# Substitutions in a minibinder against an archaeal GIY-YIG nuclease

The target was a GIY-YIG nuclease family protein from Candidatus Bathyarchaeota archaeon.

Target sequence: MYFYGDIIFHSAGLGLRGVYAILISVRGRVRIRVGSLGRLSFKPGVYVYVGSGSGEASTSIEGRLIRHFSKTKRRHWHIDYLLSNSQVEPIVAVFSETKGSYECALAKVLSESVWAKSPFKGFGSSDCSCPSHLIYFKDLSVNLVERVVKNSFRALCLTPRRSSVIR

Starting binder sequence: MRFSDEDFVAFILSEVRRRFKSIFSAEDVPDRSARRFLMAKSIEYLLYEAQKALRRRSGRGRGREAEEILDEAYEKLEEFAERFLARR

Predicted structure:
Amino acid sequence: MYFYGDIIFHSAGLGLRGVYAILISVRGRVRIRVGSLGRLSFKPGVYVYVGSGSGEASTSIEGRLIRHFSKTKRRHWHIDYLLSNSQVEPIVAVFSETKGSYECALAKVLSESVWAKSPFKGFGSSDCSCPSHLIYFKDLSVNLVERVVKNSFRALCLTPRRSSVIR
Amino acid sequence: MRFSDEDFVAFILSEVRRRFKSIFSAEDVPDRSARRFLMAKSIEYLLYEAQKALRRRSGRGRGREAEEILDEAYEKLEEFAERFLARR
């Protein structure tokens, strides 16, 4: 039960390939060191982290989302440092199965939202044109951010699907 | 006297429909991806303007929260967009 209700991996260990966005709640100001980015300060509010899955086991969308929603993991990526903090909770994910490479495109569309800020250049991104793969949404509730995220998927002709944390 | 929150949602829907019809005929924007992108950005822009207008009202202790009104408007606009784009 990893995404919503009773969840079963599809076929012999194969998972979904594509792009995802995780909605993250930061309840209070968080000041932490994030790997090579140094010390960062996170305002309370809603953040969106964009990633992708390659469609194999732990690197599938499912594998990546299960790992991101887990508090018991090694800190490897920038997002791991943020998600390990007690004031930070992943709430829900939106994802789409696709063979194309949409991680940078989705991050760019989200960063161009009228409510969006990209306070941490290079966060979770490689040499792409977007400011970062972690986007801060000011002045919106989690529910409205989810709608903005789904709208951003649709802007790229992707069909958004919702997942929630299973505890 | 103020308009109801339902009247405001209806107004937002009519503005998006008006702009959408004037911008997005099938003959004027031939690429399906471009039509979806422009529709998404138009919805976002209008909801941003609606949020600003609702916040000017919110300090009066009347009606639903601005966030709830925007959520309802967003939902209805998403439904409209899907029906419109599916026809062409």

All structures and binding outcomes described here were predicted by computer rather than measured.

## Binder helices 2 and 3

Step 1, S33N+K41G+R55V, was predicted to be severely damaging relative to the starting design, which remained the reference. Binder Ser33 and Lys41 had only grazed the target, whereas Arg55 had formed a salt bridge with target Asp139. The variant could not be placed reliably, and no single substitution could be blamed.

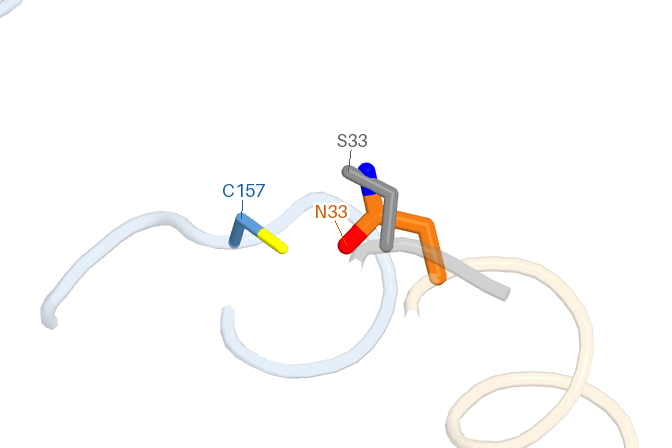
S33N near target Cys157, with the old side chain gray, the new one orange and target residues blue. Dashes in these pictures mark polar contacts in a single prediction; a bond that most other predictions lack is treated as absent in the text.

In step 2, A40Y was predicted to strengthen binding and became the reference. Binder Ala40 had touched target Ala155 and made a backbone hydrogen bond to Asn151. Tyrosine instead lay against Asn151, Arg154 and Ala155, suggesting that its broad ring covered helical surface beyond a methyl group's reach.

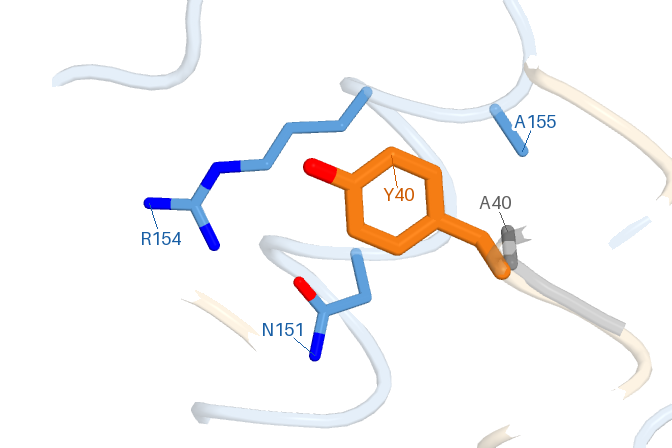
A40Y with target Asn151, Arg154 and Ala155.

Step 3, K41I+E67M+E78M, gave a strongly negative predicted effect and was discarded. Binder Glu67 had hydrogen-bonded to target Ser141, and Glu78 had paired with Arg147 and Arg154. Methionine could not reproduce those polar interactions, a possible explanation, although no dependable complex emerged and position 41 had also changed.

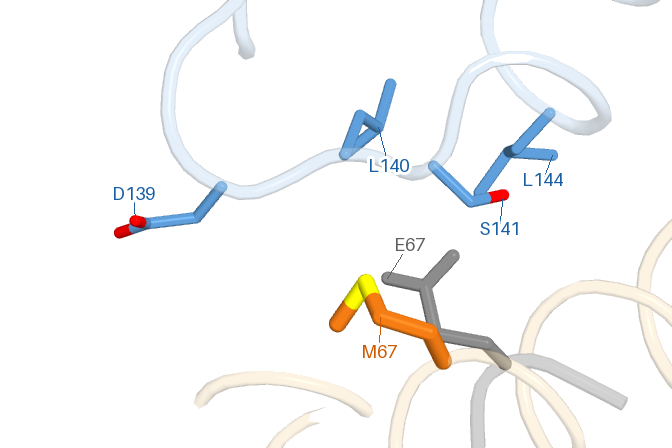
E67M with target Asp139, Leu140, Ser141 and Leu144.

The step 4 variant, E44D+D71L+E75D, was expected to be a stronger binder and became the reference. Binder Asp44 gave up the glutamate's hydrogen bonds to target Ser113 and Val114, resting against Trp115 and Val148. Leu71 traded a salt bridge with target Arg147 for packing on Asn143 and Leu144, while Asp75 preserved charge pairing with that arginine. The added nonpolar contact may have helped, but its contribution was not isolated.

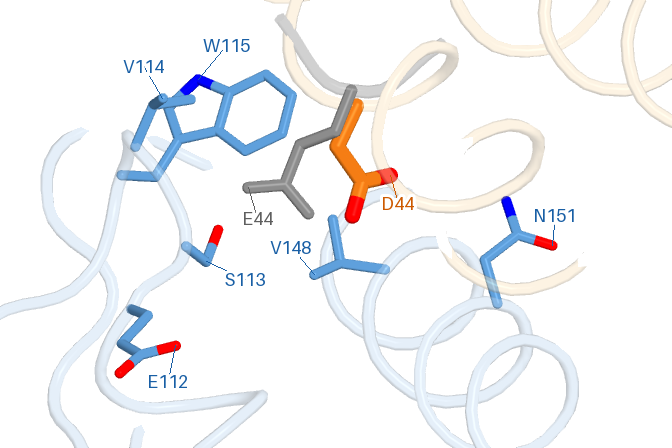
E44D with target Glu112, Ser113, Val114, Trp115, Val148 and Asn151.

## The face of helix 2

In step 5, I43L was predicted to weaken binding and was dropped. Either side chain merely brushed target Asn151, so direct contacts explained little. Elsewhere, the salt bridge between binder Glu78 and target Arg147 was among the contacts lost, perhaps because the altered branching shifted the helices.

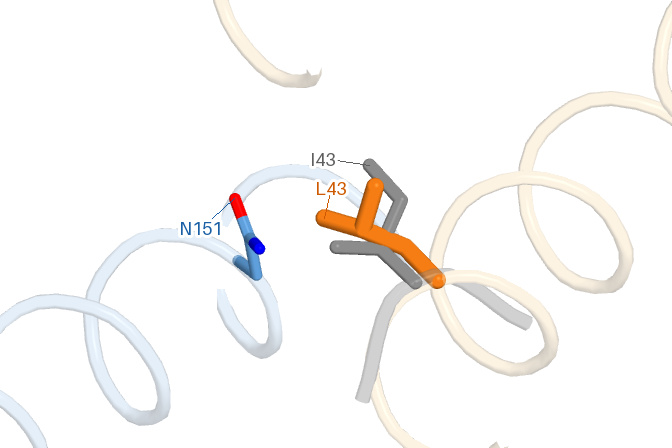
I43L beside target Asn151.

For L47E, in step 6, the predicted effect was sharply negative, and the reference stood. Binder Leu47 had made only marginal contact with target Trp115, yet the variant had no credible bound arrangement. A carboxylate may have been costly in a nonpolar setting, or may have disturbed the binder's own packing.

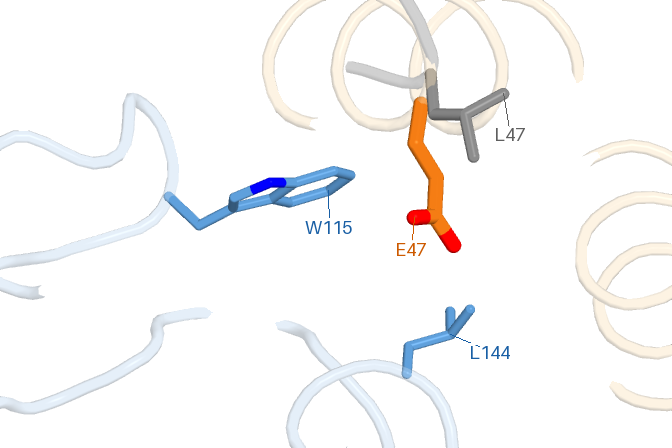
L47E with target Trp115 and Leu144.

Step 7, Y40G, was expected to give a much weaker binder and was not kept. Glycine made a backbone hydrogen bond to target Asn151 but lost all the ring's packing, and binder Phe37 lost contact with target Ala155. New hydrogen bonds elsewhere apparently could not compensate, and glycine may also have loosened the helix.

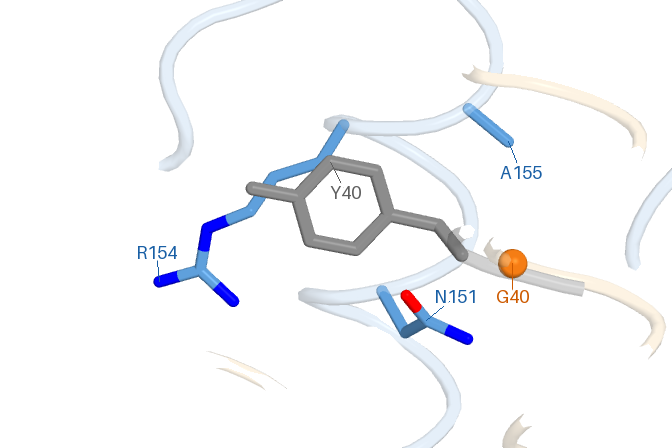
Y40G with target Asn151, Arg154 and Ala155.

F37A, in step 8, was predicted to be tolerated, leaving the reference unchanged. Binder Phe37 had rested on target Val109 and Ala155, whereas alanine scarcely reached Ala155. This ring therefore seemed far more dispensable than the one at position 40.

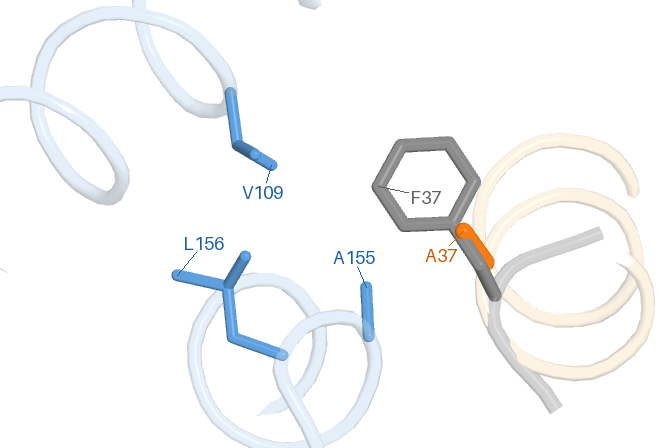
F37A with target Val109, Ala155 and Leu156.

## Contacts around the target's Asn151 helix and Trp115 loop

Step 9, R36D+D44H+E78Q, was predicted to weaken binding greatly and was set aside. Binder Arg36 had hydrogen-bonded to the backbone of target Arg154, Asp44 had sat against Trp115 and Val148, and Glu78 had paired with Arg147 and Arg154. Charge reversal, added bulk and lost salt bridges were all possible causes, with no trustworthy complex to distinguish them.

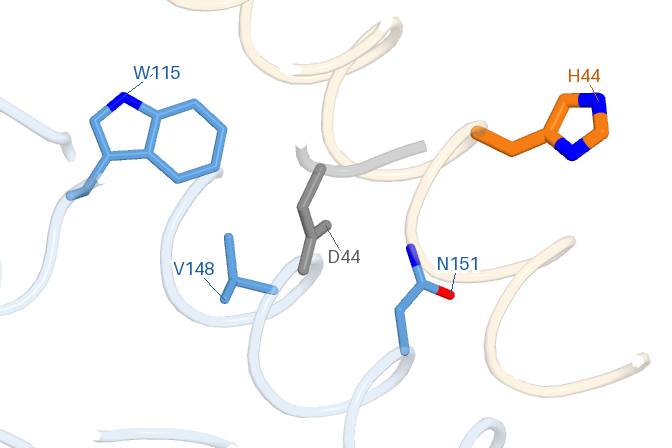
D44H, superimposed on the reference complex, with target Trp115, Val148 and Asn151.

In step 10, Y40L+K41Y+E67N had a heavily damaging predicted effect and was not retained. It removed the binder's Tyr40 ring, the hydrogen bond from Lys41 to target Ser152, and the Glu67 carboxylate that had engaged Ser141 and Asn143. The variant's placement was uncertain, so leucine at position 40 could not be judged separately.

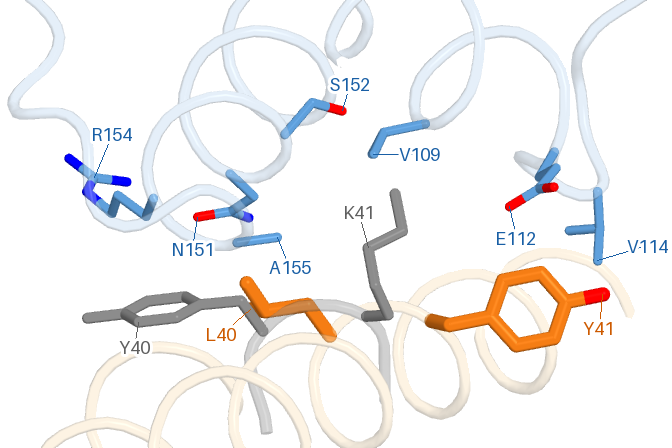
Y40L+K41Y with target Val109, Glu112, Val114, Asn151, Ser152, Arg154 and Ala155.

Y48G, in step 11, left predicted binding about the same, and the reference kept its tyrosine. Binder Tyr48 had lain against target Val114 and Trp115, which glycine hardly touched. Binder Asp44 also lost its packing, so the neutral result suggested that these contacts contributed little.

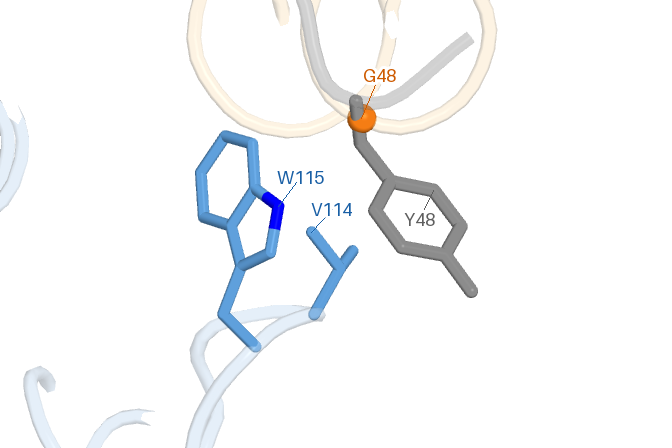
Y48G with target Val114 and Trp115.

The step 12 variant, K41W, was expected to be a weaker binder and was dropped. Binder Lys41 had packed against target Val109 and Ala155 and hydrogen-bonded to Ser152, whereas tryptophan only skimmed Glu112. A rigid indole probably fitted less well here than a flexible, positively charged chain.

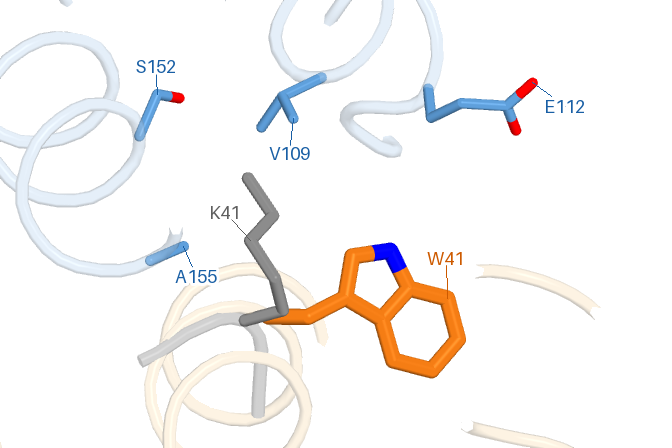
K41W with target Val109, Glu112, Ser152 and Ala155.

Step 13, K41R+R55K+E78N, was predicted to be advantageous and supplied the new reference. Binder Arg41 exchanged the lysine's contacts for a hydrogen bond to the backbone of target Glu112. Lys55 lost the salt bridge to target Asp139, and Asn78 lost those to Arg147 and Arg154 while still hydrogen-bonding to Asn151. Binder Tyr74 gained a hydrogen bond to target Trp115. No substitution could be credited alone, but the lost salt bridges were evidently not essential.

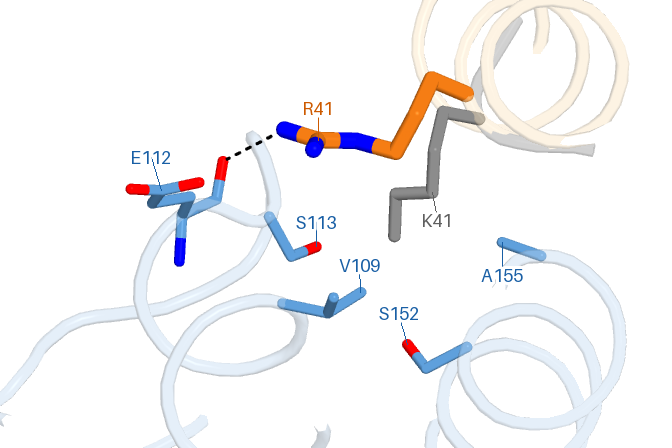
K41R with target Val109, Glu112, Ser113, Ser152 and Ala155.

## Helix 3 and neighboring positions

For R36T+G63R+E67Q, in step 14, the predicted effect was strongly negative, and the reference was retained. Binder Arg36 had contacted target Arg154 and Cys157, Glu67 had engaged Ser141 and Leu144, and loop residue Gly63 had made no lasting contact. Without a reliable complex, the shortened side chain, altered loop and neutralized acid all remained possible causes.

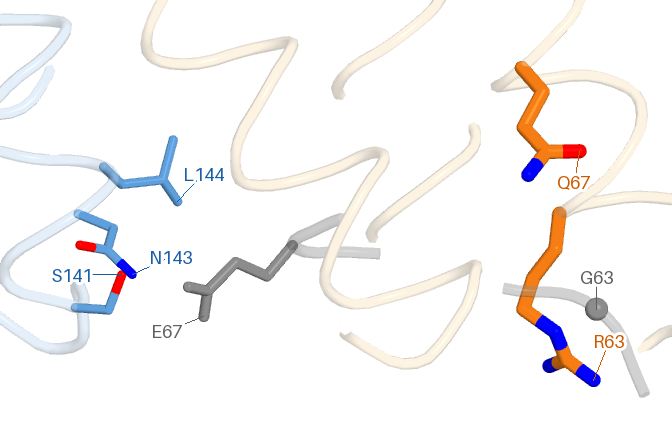
G63R+E67Q, superimposed on the reference complex, with target Ser141, Asn143 and Leu144.

Step 15, Y48G+R56E+Y74M, was predicted to weaken binding and was discarded. Binder Tyr74 had hydrogen-bonded to target Trp115 and packed against Leu144, Arg147 and Asn151, whereas methionine retained only Arg147. Y48G had been tolerated in an earlier reference and position 56 made no persistent target contact, so Y74M was the likeliest cause, though unproven.

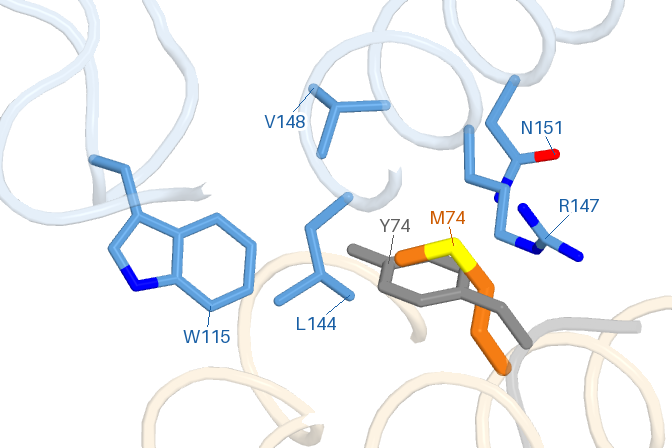
Y74M with target Trp115, Leu144, Arg147, Val148 and Asn151.

In step 16, R36K+E67D+Y74W was expected to yield a weaker binder and was not adopted. Binder Lys36 still touched target Cys157 but lost the backbone hydrogen bond to Arg154, while Asp67 preserved the glutamate's contacts. Trp74 lay against target Arg147 and Asn151 but lost Leu144 and the hydrogen bond to Trp115. The changes at 36 and 74 were both plausible causes.

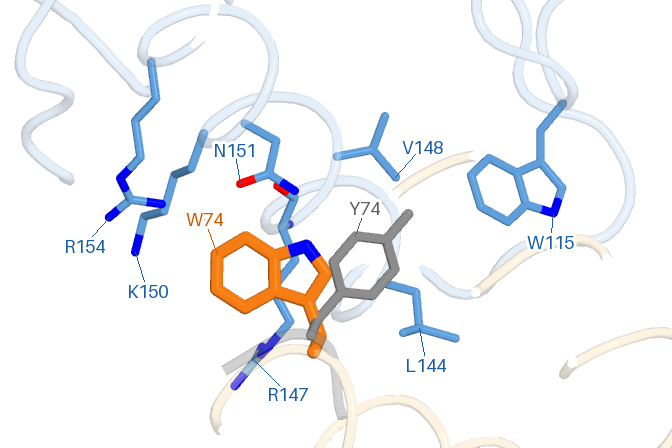
Y74W with target Trp115, Leu144, Arg147, Val148, Lys150, Asn151 and Arg154.

## The final interface

The best design came from step 13 and carried A40Y+K41R+E44D+R55K+D71L+E75D+E78N. It was predicted to bind far more strongly than the starting design, with a confidently modelled interface.

Final binder sequence: MRFSDEDFVAFILSEVRRRFKSIFSAEDVPDRSARRFLMYRSIDYLLYEAQKALKRRSGRGRGREAEEILLEAYDKLNEFAERFLARR

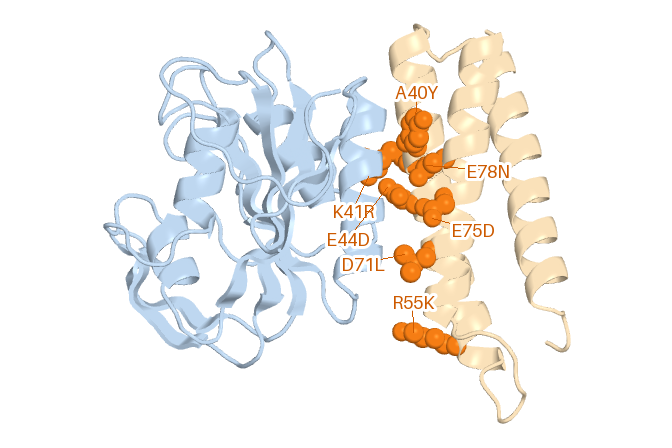
The final complex, with the target pale blue, the binder pale orange and side chains differing from the start shown as orange spheres.

The predictions favored covering the target helix from Asn143 to Ala155. The clearest preference was for tyrosine at binder position 40, spread over target Asn151, Arg154 and Ala155. With less certainty, they favored binder Tyr74 linking that helix to target Trp115, Leu71 against target Leu144, and a long basic side chain at binder position 41.

The polar pattern, drawn from combined substitutions, comprised binder Arg36 at the target Arg154 backbone, an acid at binder position 67 beside target Ser141, binder Asp75 opposite target Arg147, and binder Asn78 at target Asn151. The rings of binder Phe37 and Tyr48 were individually dispensable, and more salt bridges did not necessarily mean stronger predicted binding.

The predictions argued against glycine at binder position 40, tryptophan at 41, leucine at 43 and glutamate at 47. They favored keeping binder Ile43 and Leu47, even though both had only slight contact with the target.